Designing a minibinder against a PQQ-dependent sugar dehydrogenase

The target is a PQQ-dependent sugar dehydrogenase from Pseudomonadota, possibly a single domain of the enzyme.

Target sequence: MPADNPFVDNSNDIAAQFWSIGHRNVLGMAFDEKGRLWAHEMGPRGGDEFNLIEKGHNYGWPIVSNGRNYTGTDIPDHETRPEFTPPKISWTPVISPSSMSIYNAGKYNDFPAWQGNALISGLSSKALIVVDFDENSRATERYRYDMGERIRSVLNVDGQVWVLEDGNASRLLQLIPQ

The site consists mainly of strands and loops toward the target's C-terminus. A 75-residue binder meets it with an N-terminal loop, its first strand, and its second and third helices.

Starting binder sequence: QDPDDPSFYVIVFTPEDLAKGAQRVVSSSSSGYTFKRMSPSDRPSIRRILRELLRDNPDDAELREALRQFLSALQ

Predicted complex (target, then binder):
Amino acid sequence: MPADNPFVDNSNDIAAQFWSIGHRNVLGMAFDEKGRLWAHEMGPRGGDEFNLIEKGHNYGWPIVSNGRNYTGTDIPDHETRPEFTPPKISWTPVISPSSMSIYNAGKYNDFPAWQGNALISGLSSKALIVVDFDENSRATERYRYDMGERIRSVLNVDGQVWVLEDGNASRLLQLIPQ
Amino acid sequence: QDPDDPSFYVIVFTPEDLAKGAQRVVSSSSSGYTFKRMSPSDRPSIRRILRELLRDNPDDAELREALRQFLSALQ
Repeated sequence: MPADNPFVDNSNDIAAQFWSIGHRNVLGMAFDEKGRLWAHEMGPRGGDEFNLIEKGHNYGWPIVSNGRNYTGTDIPDHETRPEFTPPKISWTPVISPSSMSIYNAGKYNDFPAWQGNALISGLSSKALIVVDFDENSRATERYRYDMGERIRSVLNVDGQVWVLEDGNASRLLQLIPQ
Repeated sequence: QDPDDPSFYVIVFTPEDLAKGAQRVVSSSSSGYTFKRMSPSDRPSIRRILRELLRDNPDDAELREALRQFLSALQ
């Protein structure tokens, strides 16, 4: 049901289609504590992006990107075309984001330091990446934890953090604070 | 080291271990693990997580099959 999708407006799927343009491959989205919508997108070689999704903005793909084509040729950087909205974070080398969850305490408060941060699972980076937001819509990578394996999904459930590893022999992990 | 940077260890669940009512505790400072009996609240918590992952990934057949193996093991 579209109602379970945090990106889709329950009242109008067409309005969701017009919210923003110029995206390449949006893999995860979440609302932060202030109701701002954030999305991560995979670039071809470098230039994975973390964007604030703002109504009517064009994020420049394929005309601009901070990444490179799969052949290794350059795509013009975002700064060359200021009419397109640049990413709040650009990752080169790539992290290969697969999933995202905003950490909020619930019944549990296992990671109070992560309150309001985005938890991003990385496939090629084999990491859990923690991104902080401020009141001025700036985003910063705060922490990166080497998980040793490709991470397909991350979930915050009532203040407990769970990750699912990628692959046929997947393991489900619960992170426990020390 | 950043004093605000949390550290953690992991509890590992596999379909095989879940079928036996077991889980593995893996220290962040060690490559070893300890088997531990699951608590009564672990099964409903894991079931909820698996269903949420299925809901959020309707088109990923490989992931969905892996998640169903976990759910079957919890029966």

All structures and changes in binding described here are computed predictions, not measurements. Each variant is built on the running best and compared with it, beginning with the starting design. Replaced residues belong to the binder, and the partners they touch belong to the target.

1. What does S7L/E62D do? Binder S7 makes a backbone hydrogen bond with target Q178, while E62 only grazes G167 and N168. The variant is predicted to bind worse and is dropped. L7 keeps the bond and packs against Q178, but D62 has no steady partner. Binder P6 loses its backbone bond to target Y145, so a disturbed loop may be responsible.

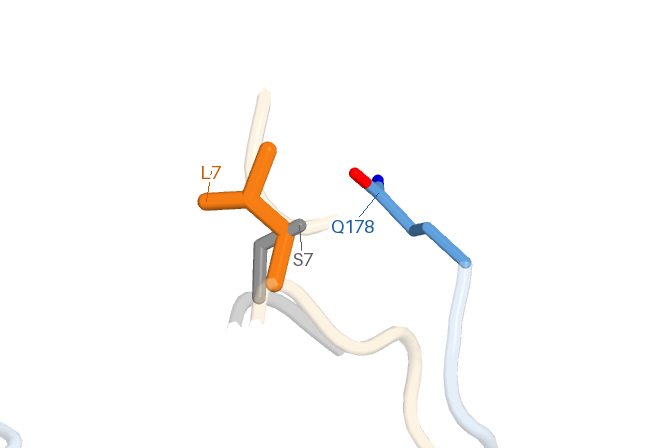
S7L beside target Q178, with the old side chain gray, the new one orange and target residues blue. The close-ups each come from a single predicted structure, whose polar contacts are dashed; a bond that most other predictions lack is treated as absent in the text.

2. How does S7A/F8V/F70R fare? S7 bonds to Q178, F8 sits in a pocket formed by F111, W114, Y145, M147 and L175, and F70 rests on S170, R171 and L172. This variant scores far below the starting design and is discarded. Its placement is too uncertain to read contacts from, though removing two buried aromatic rings could plausibly undo the interface.

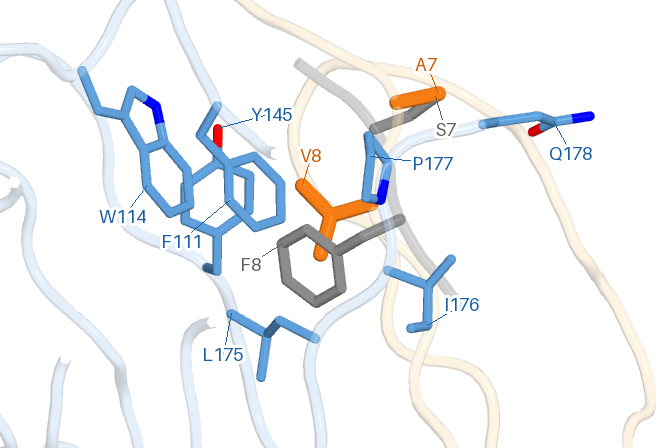
F8V and S7A with target F111, W114, Y145, L175 and Q178.

3. What follows from D5R/D56Q? In the N-terminal loop, D5 lies against Y143 and Y145 and hydrogen-bonds to the latter; helical D56 just brushes L155. Predicted binding improves, making this the running best. R5 retains both tyrosine contacts and bonds to the backbone of R144, while binder D2 gains a bond to Y143. Q56 still only brushes L155. Arginine's long, flat side chain may suit the aromatic surface, but the replacements are not tested separately.

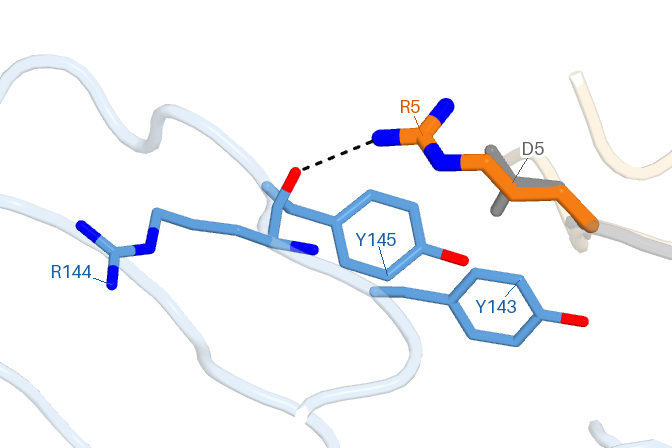
D5R with target Y143, R144 and Y145.

4. What is the effect of I49V/E62R/F70Y? I49 contacts V157 and W162, E62 has no steady partner, and F70 now lies on L164, R171 and L172. The variant scores about level with the running best, which stays. V49 keeps the same partners and R62 finds none. Y70 still packs on L172 and bonds to the backbone of S170 and L172, perhaps offsetting the packing it gives up.

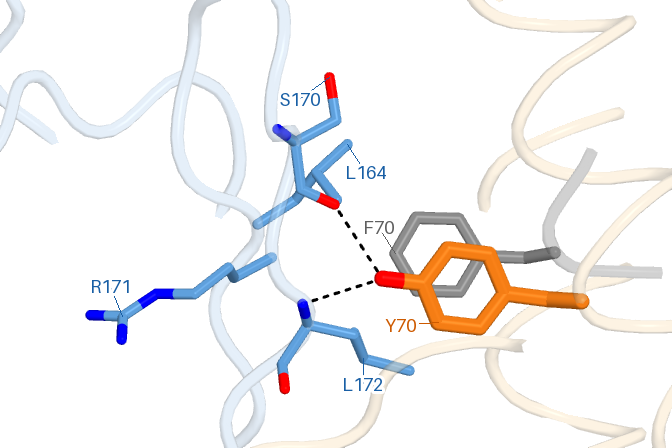
F70Y with target L164, S170, R171 and L172.

5. What happens with F8V/F70R? F8 fills the aromatic pocket, and F70 covers the patch around L172. The pair is predicted to bind far worse and is not kept. V8 no longer reaches Y145 or M147, and R70 exchanges its packing for hydrogen bonds to S170. Lost hydrophobic contact is the likely cause, and a large drop evidently does not require the S7A of variant 2.

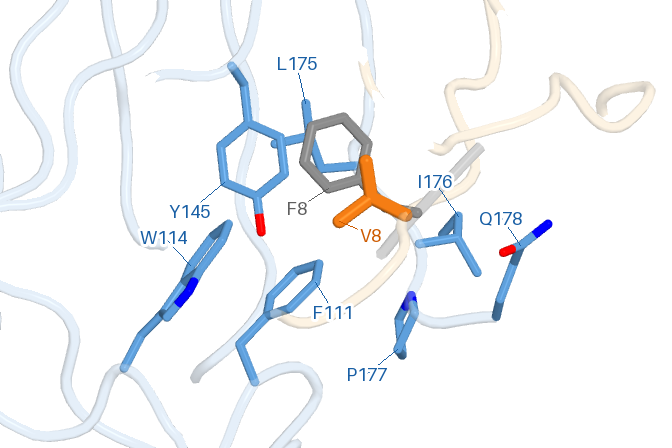
F8V with target F111, W114, Y145 and L175.

6. Where does I49K/N57L lead? I49, on the second helix, lies against V157 and W162; loop residue N57 is marginally in touch with S153. It scores below the running best and is set aside. K49 bonds to Q160 and stays on W162, and L57 reaches L155, but binder I46 comes off W162. A charge at this hydrophobic patch may be unsettling the helix's fit.

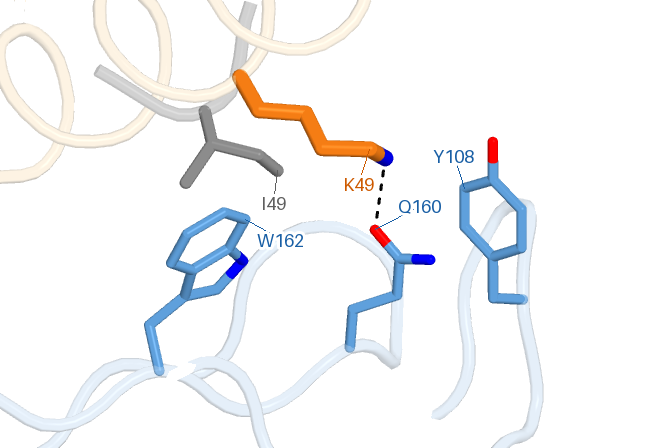
I49K with target Y108, Q160 and W162, the old binder laid onto the new pose.

7. How does F8M/Y9I/S28N compare? F8 occupies the pocket, Y9 pairs with the backbone of I176 and lies on I176 and Q178, and S28 hydrogen-bonds to Q178. Predicted binding weakens, so the running best stands. M8 holds most of the pocket except M147, while I9 and N28 largely let go of Q178. The looser grip on the target's C-terminus could matter as much as the flexible methionine.

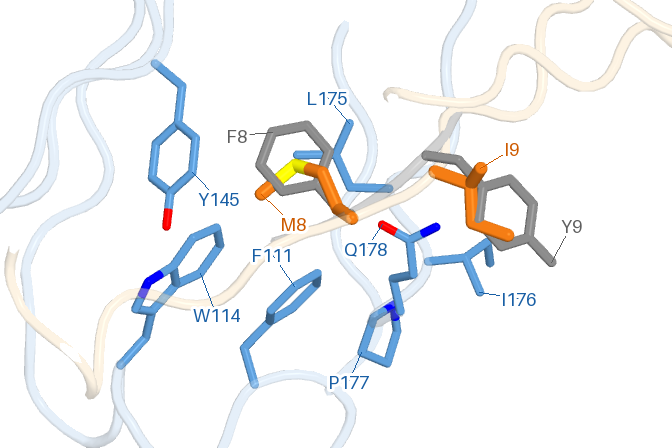
F8M and Y9I with target F111, W114, Y145, I176 and Q178.

8. What comes of F8K/V10T/D60N? Along the binder's strand, F8 sits in the pocket and V10 on L173 and L175, while loop residue D60 forms a salt bridge with R152. The variant scores far below the running best and is dropped. K8 leaves the pocket for I176 and Q178, T10 hardly meets its partners, and N60 loses the bridge. Polar side chains probably cannot stand in for the strand's hydrophobic ones, though all three losses may contribute.

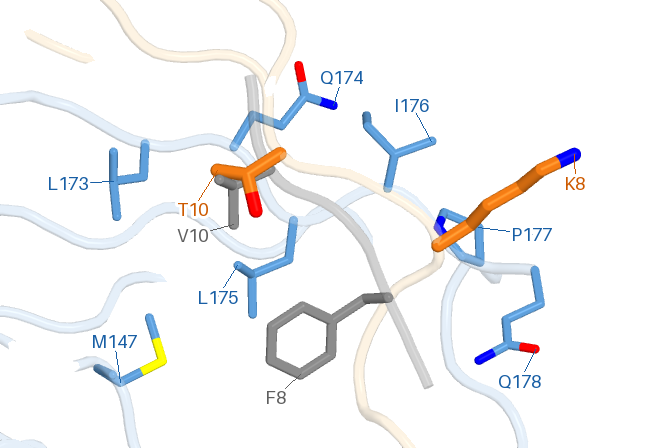
F8K and V10T with target M147, L173, L175, I176 and Q178.

9. What does S7D/L67F change? S7 bonds to Q178 through its backbone, and L67 on the third helix touches L164. Predicted binding is essentially unchanged, and the variant is not adopted. D7 preserves the bond, which needs no particular side chain. F67 makes no steady contact, suggesting that this touch on L164 is dispensable.

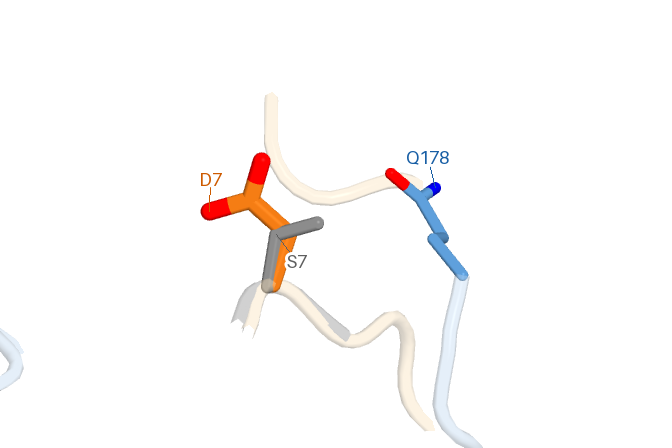
S7D beside target Q178.

10. How does D4V/R5W/L50N turn out? D4 skims A113 and Y143, R5 lies on the tyrosines and bonds to R144, and L50 skims L172. It is predicted to bind far worse and is discarded. No reliable binding position emerges, leaving the cause open. Tryptophan may crowd the loop, or asparagine may weaken the binder's own core.

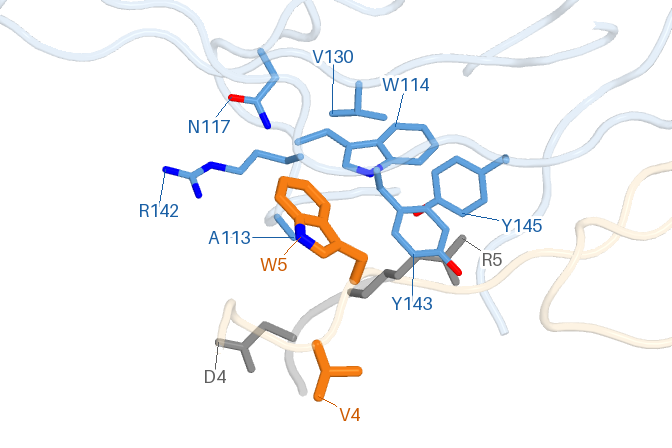
R5W and D4V with target A113, W114, Y143 and Y145.

11. What about R5S/E52D/L53A? R5 spans Y143 to Y145, while E52 and L53 both rest on L155. The variant scores below the running best, which remains. S5 touches Y143 and bonds to Y145, but D52 and A53 leave L155, and binder D60 loses its bridge to R152. These shorter side chains probably lack the necessary reach.

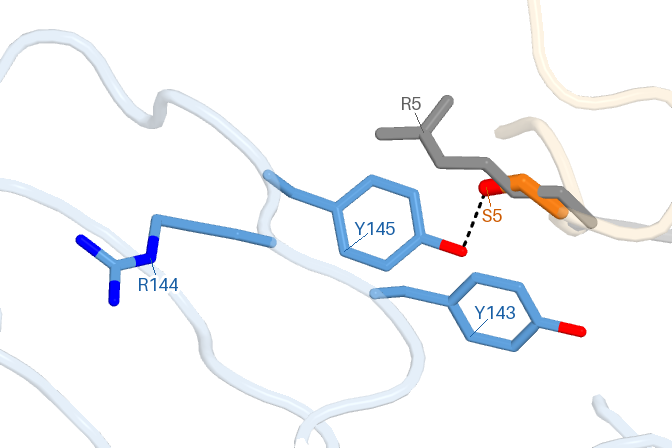
R5S with target Y143, R144 and Y145.

12. What results from F8L/F13I/N57D? F8 fills the pocket, F13 pairs with the backbone of L172 and packs on W162 and L172, and N57 grazes S153. The variant is predicted to bind better and becomes the running best. L8 keeps F111, W114 and Y145, I13 retains its predecessor's contacts, and D57 has no steady partner. Binder S7 gains a further bond to Q178, and Q56 bonds to S99. The binder may be seating more comfortably, but no single replacement can be credited.

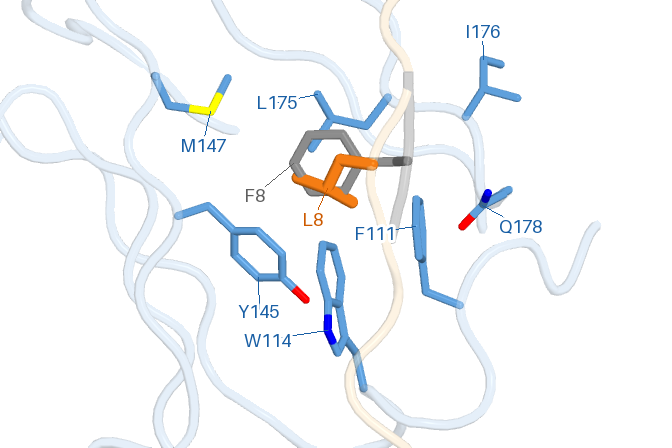
F8L with target F111, W114, Y145, M147 and L175.

13. What does L8F/E62R do? L8 touches the pocket's aromatic residues, and E62 now lies on R152, close to the like-charged D166. The two designs score about the same, so L8 and E62 stay. F8 regains M147 and L175, while R62 puts its positive charge beside R152. Unless these effects cancel, either leucine or phenylalanine serves, and the gain in variant 12 probably owes more to F13I or N57D.

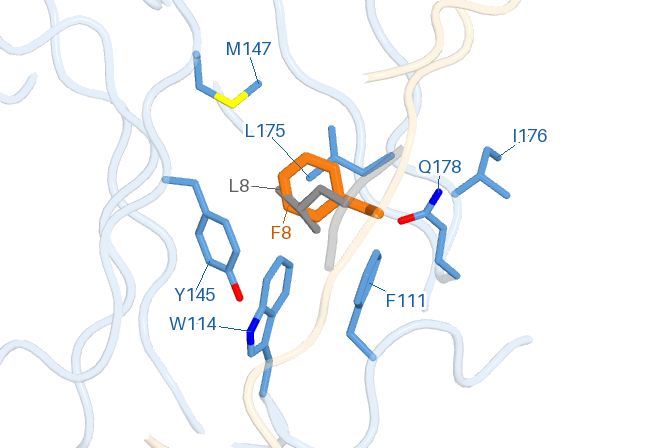
L8F with target F111, W114, Y145, M147 and L175.

14. How does I13V/Q56N/E62S fare? I13 packs on W162 and L172, Q56 bonds to S99 and the backbone of V154, and E62 rests on R152. Predicted binding falls sharply, and the variant is dropped. V13 keeps L172 but misses W162, N56 loses its hydrogen bonds, and S62 scarcely reaches R152. Each side chain is shorter, and the lost contacts likely add up.

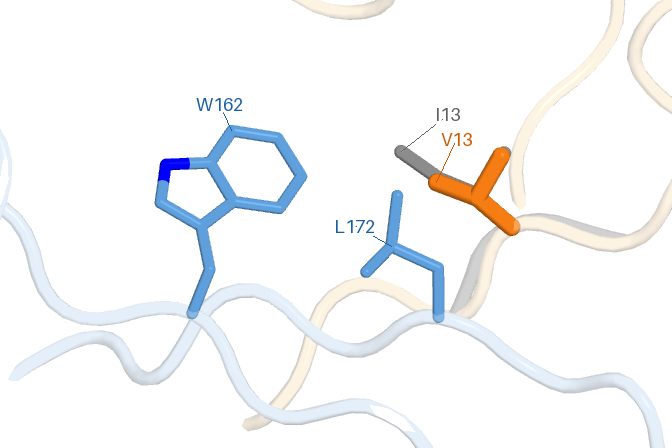
I13V with target W162 and L172.

15. What happens with I46A/E62R/Q69R? I46 touches W162, E62 lies on R152, and Q69 bonds to the backbone of N168. This scores below the running best and is not carried forward. A46 leaves W162, R69 loses the bond, and R62 sits by R152 as binder D60 loses its bridge. Since E62R also appears in two level variants, the other replacements are likelier causes.

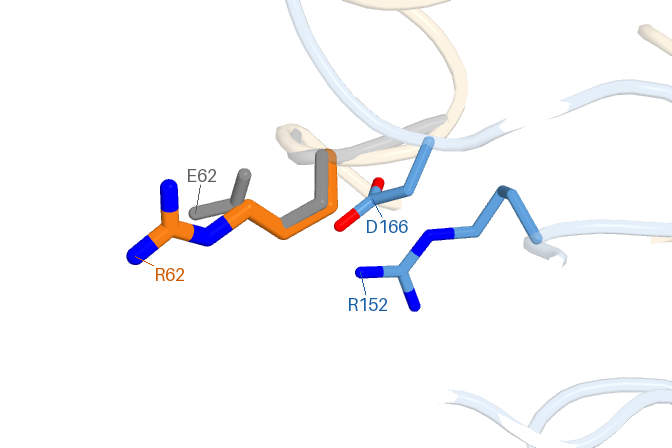
E62R with target R152 and D166.

16. What follows from R48Y/I49L/A66Q? R48 forms a salt bridge with D158, I49 touches V157 and W162, and A66 lies on L164 with a backbone bond to S170. The variant is predicted to bind worse and is set aside. Y48 packs on V157, L49 contacts L155, W162 and L172, and Q66 bonds to E165 and S170. These contacts apparently fail to repay the lost bridge and the packing lost around L164.

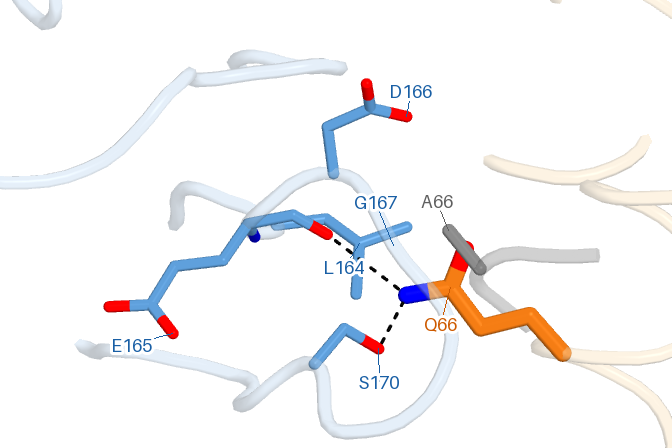
A66Q with target L164, E165, D166 and S170.

17. How does L8Y/Y9D/A66L compare? L8 sits in the pocket, Y9 engages I176 and Q178, and A66 touches L164 and S170. It scores roughly level, leaving the running best in place. Y8 contacts F111, Y145 and L175, D9 keeps the bonds to I176 and Q178, and L66 packs on R152 and L164. Preserved strand pairing and an occupied pocket may explain the tolerance.

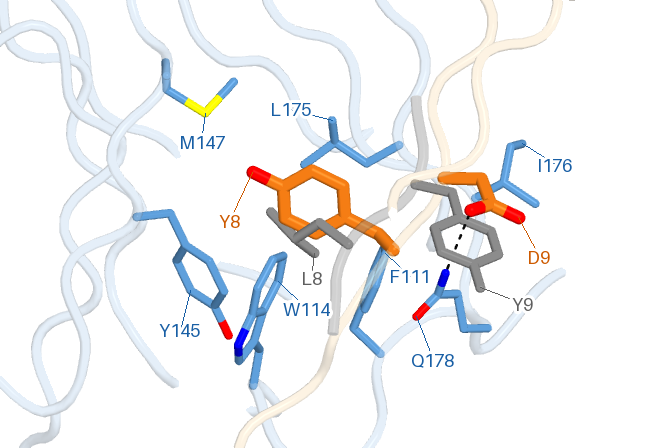
L8Y and Y9D with target F111, W114, Y145, I176 and Q178.

18. What comes of P6D/L50Y? P6 nestles among F111, A113, W114 and Y143 with a backbone bond to Y145, while L50 only brushes L172. Predicted binding is far worse, and the variant is discarded. Its position on the target is unresolved. Aspartate probably suits this aromatic hollow poorly, though both variants that alter L50 drop sharply, so that replacement is also suspect.

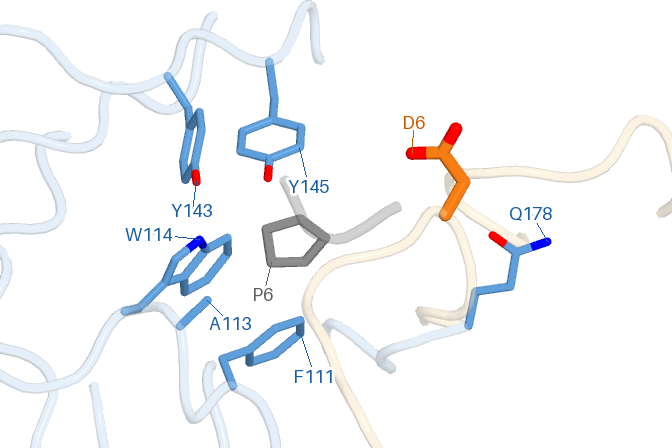
P6D with target F111, A113, W114, Y143 and Y145, the variant laid onto the earlier design's pose.

The best design overall is variant 12, carrying D5R/F8L/F13I/D56Q/N57D. It is predicted to bind far better than the start, and its interface is modelled with confidence.

Final binder sequence: QDPDRPSLYVIVITPEDLAKGAQRVVSSSSSGYTFKRMSPSDRPSIRRILRELLRQDPDDAELREALRQFLSALQ

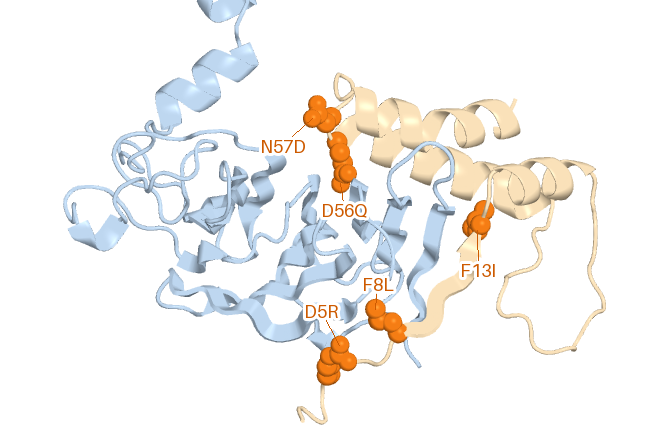
The final complex, with the target pale blue, the binder pale orange and side chains that differ from the start as orange spheres.

The predictions favor a binder whose residues 7 to 13 pair by their backbone with the target's C-terminal stretch, from L172 to Q178. The target's aromatic pocket is well served by proline at binder position 6 and leucine or phenylalanine at 8, with tyrosine tolerated there. Arginine at 5 suits target Y143 and Y145. Binder positions 10, 13, 46, 49 and 53 favor hydrophobic side chains that reach the target's L155, W162, L172 and L173, and position 70 favors an aromatic ring. Around this core, the favored design has R48 opposite target D158, D60 opposite target R152, and Q56 reaching target S99 and V154.

Because replacements come in groups, these preferences are inferences. The predictions argue against valine at 8, charges at 6, 8, 49 or 70, polar replacements at 50, and side chains shortened until they miss their partners.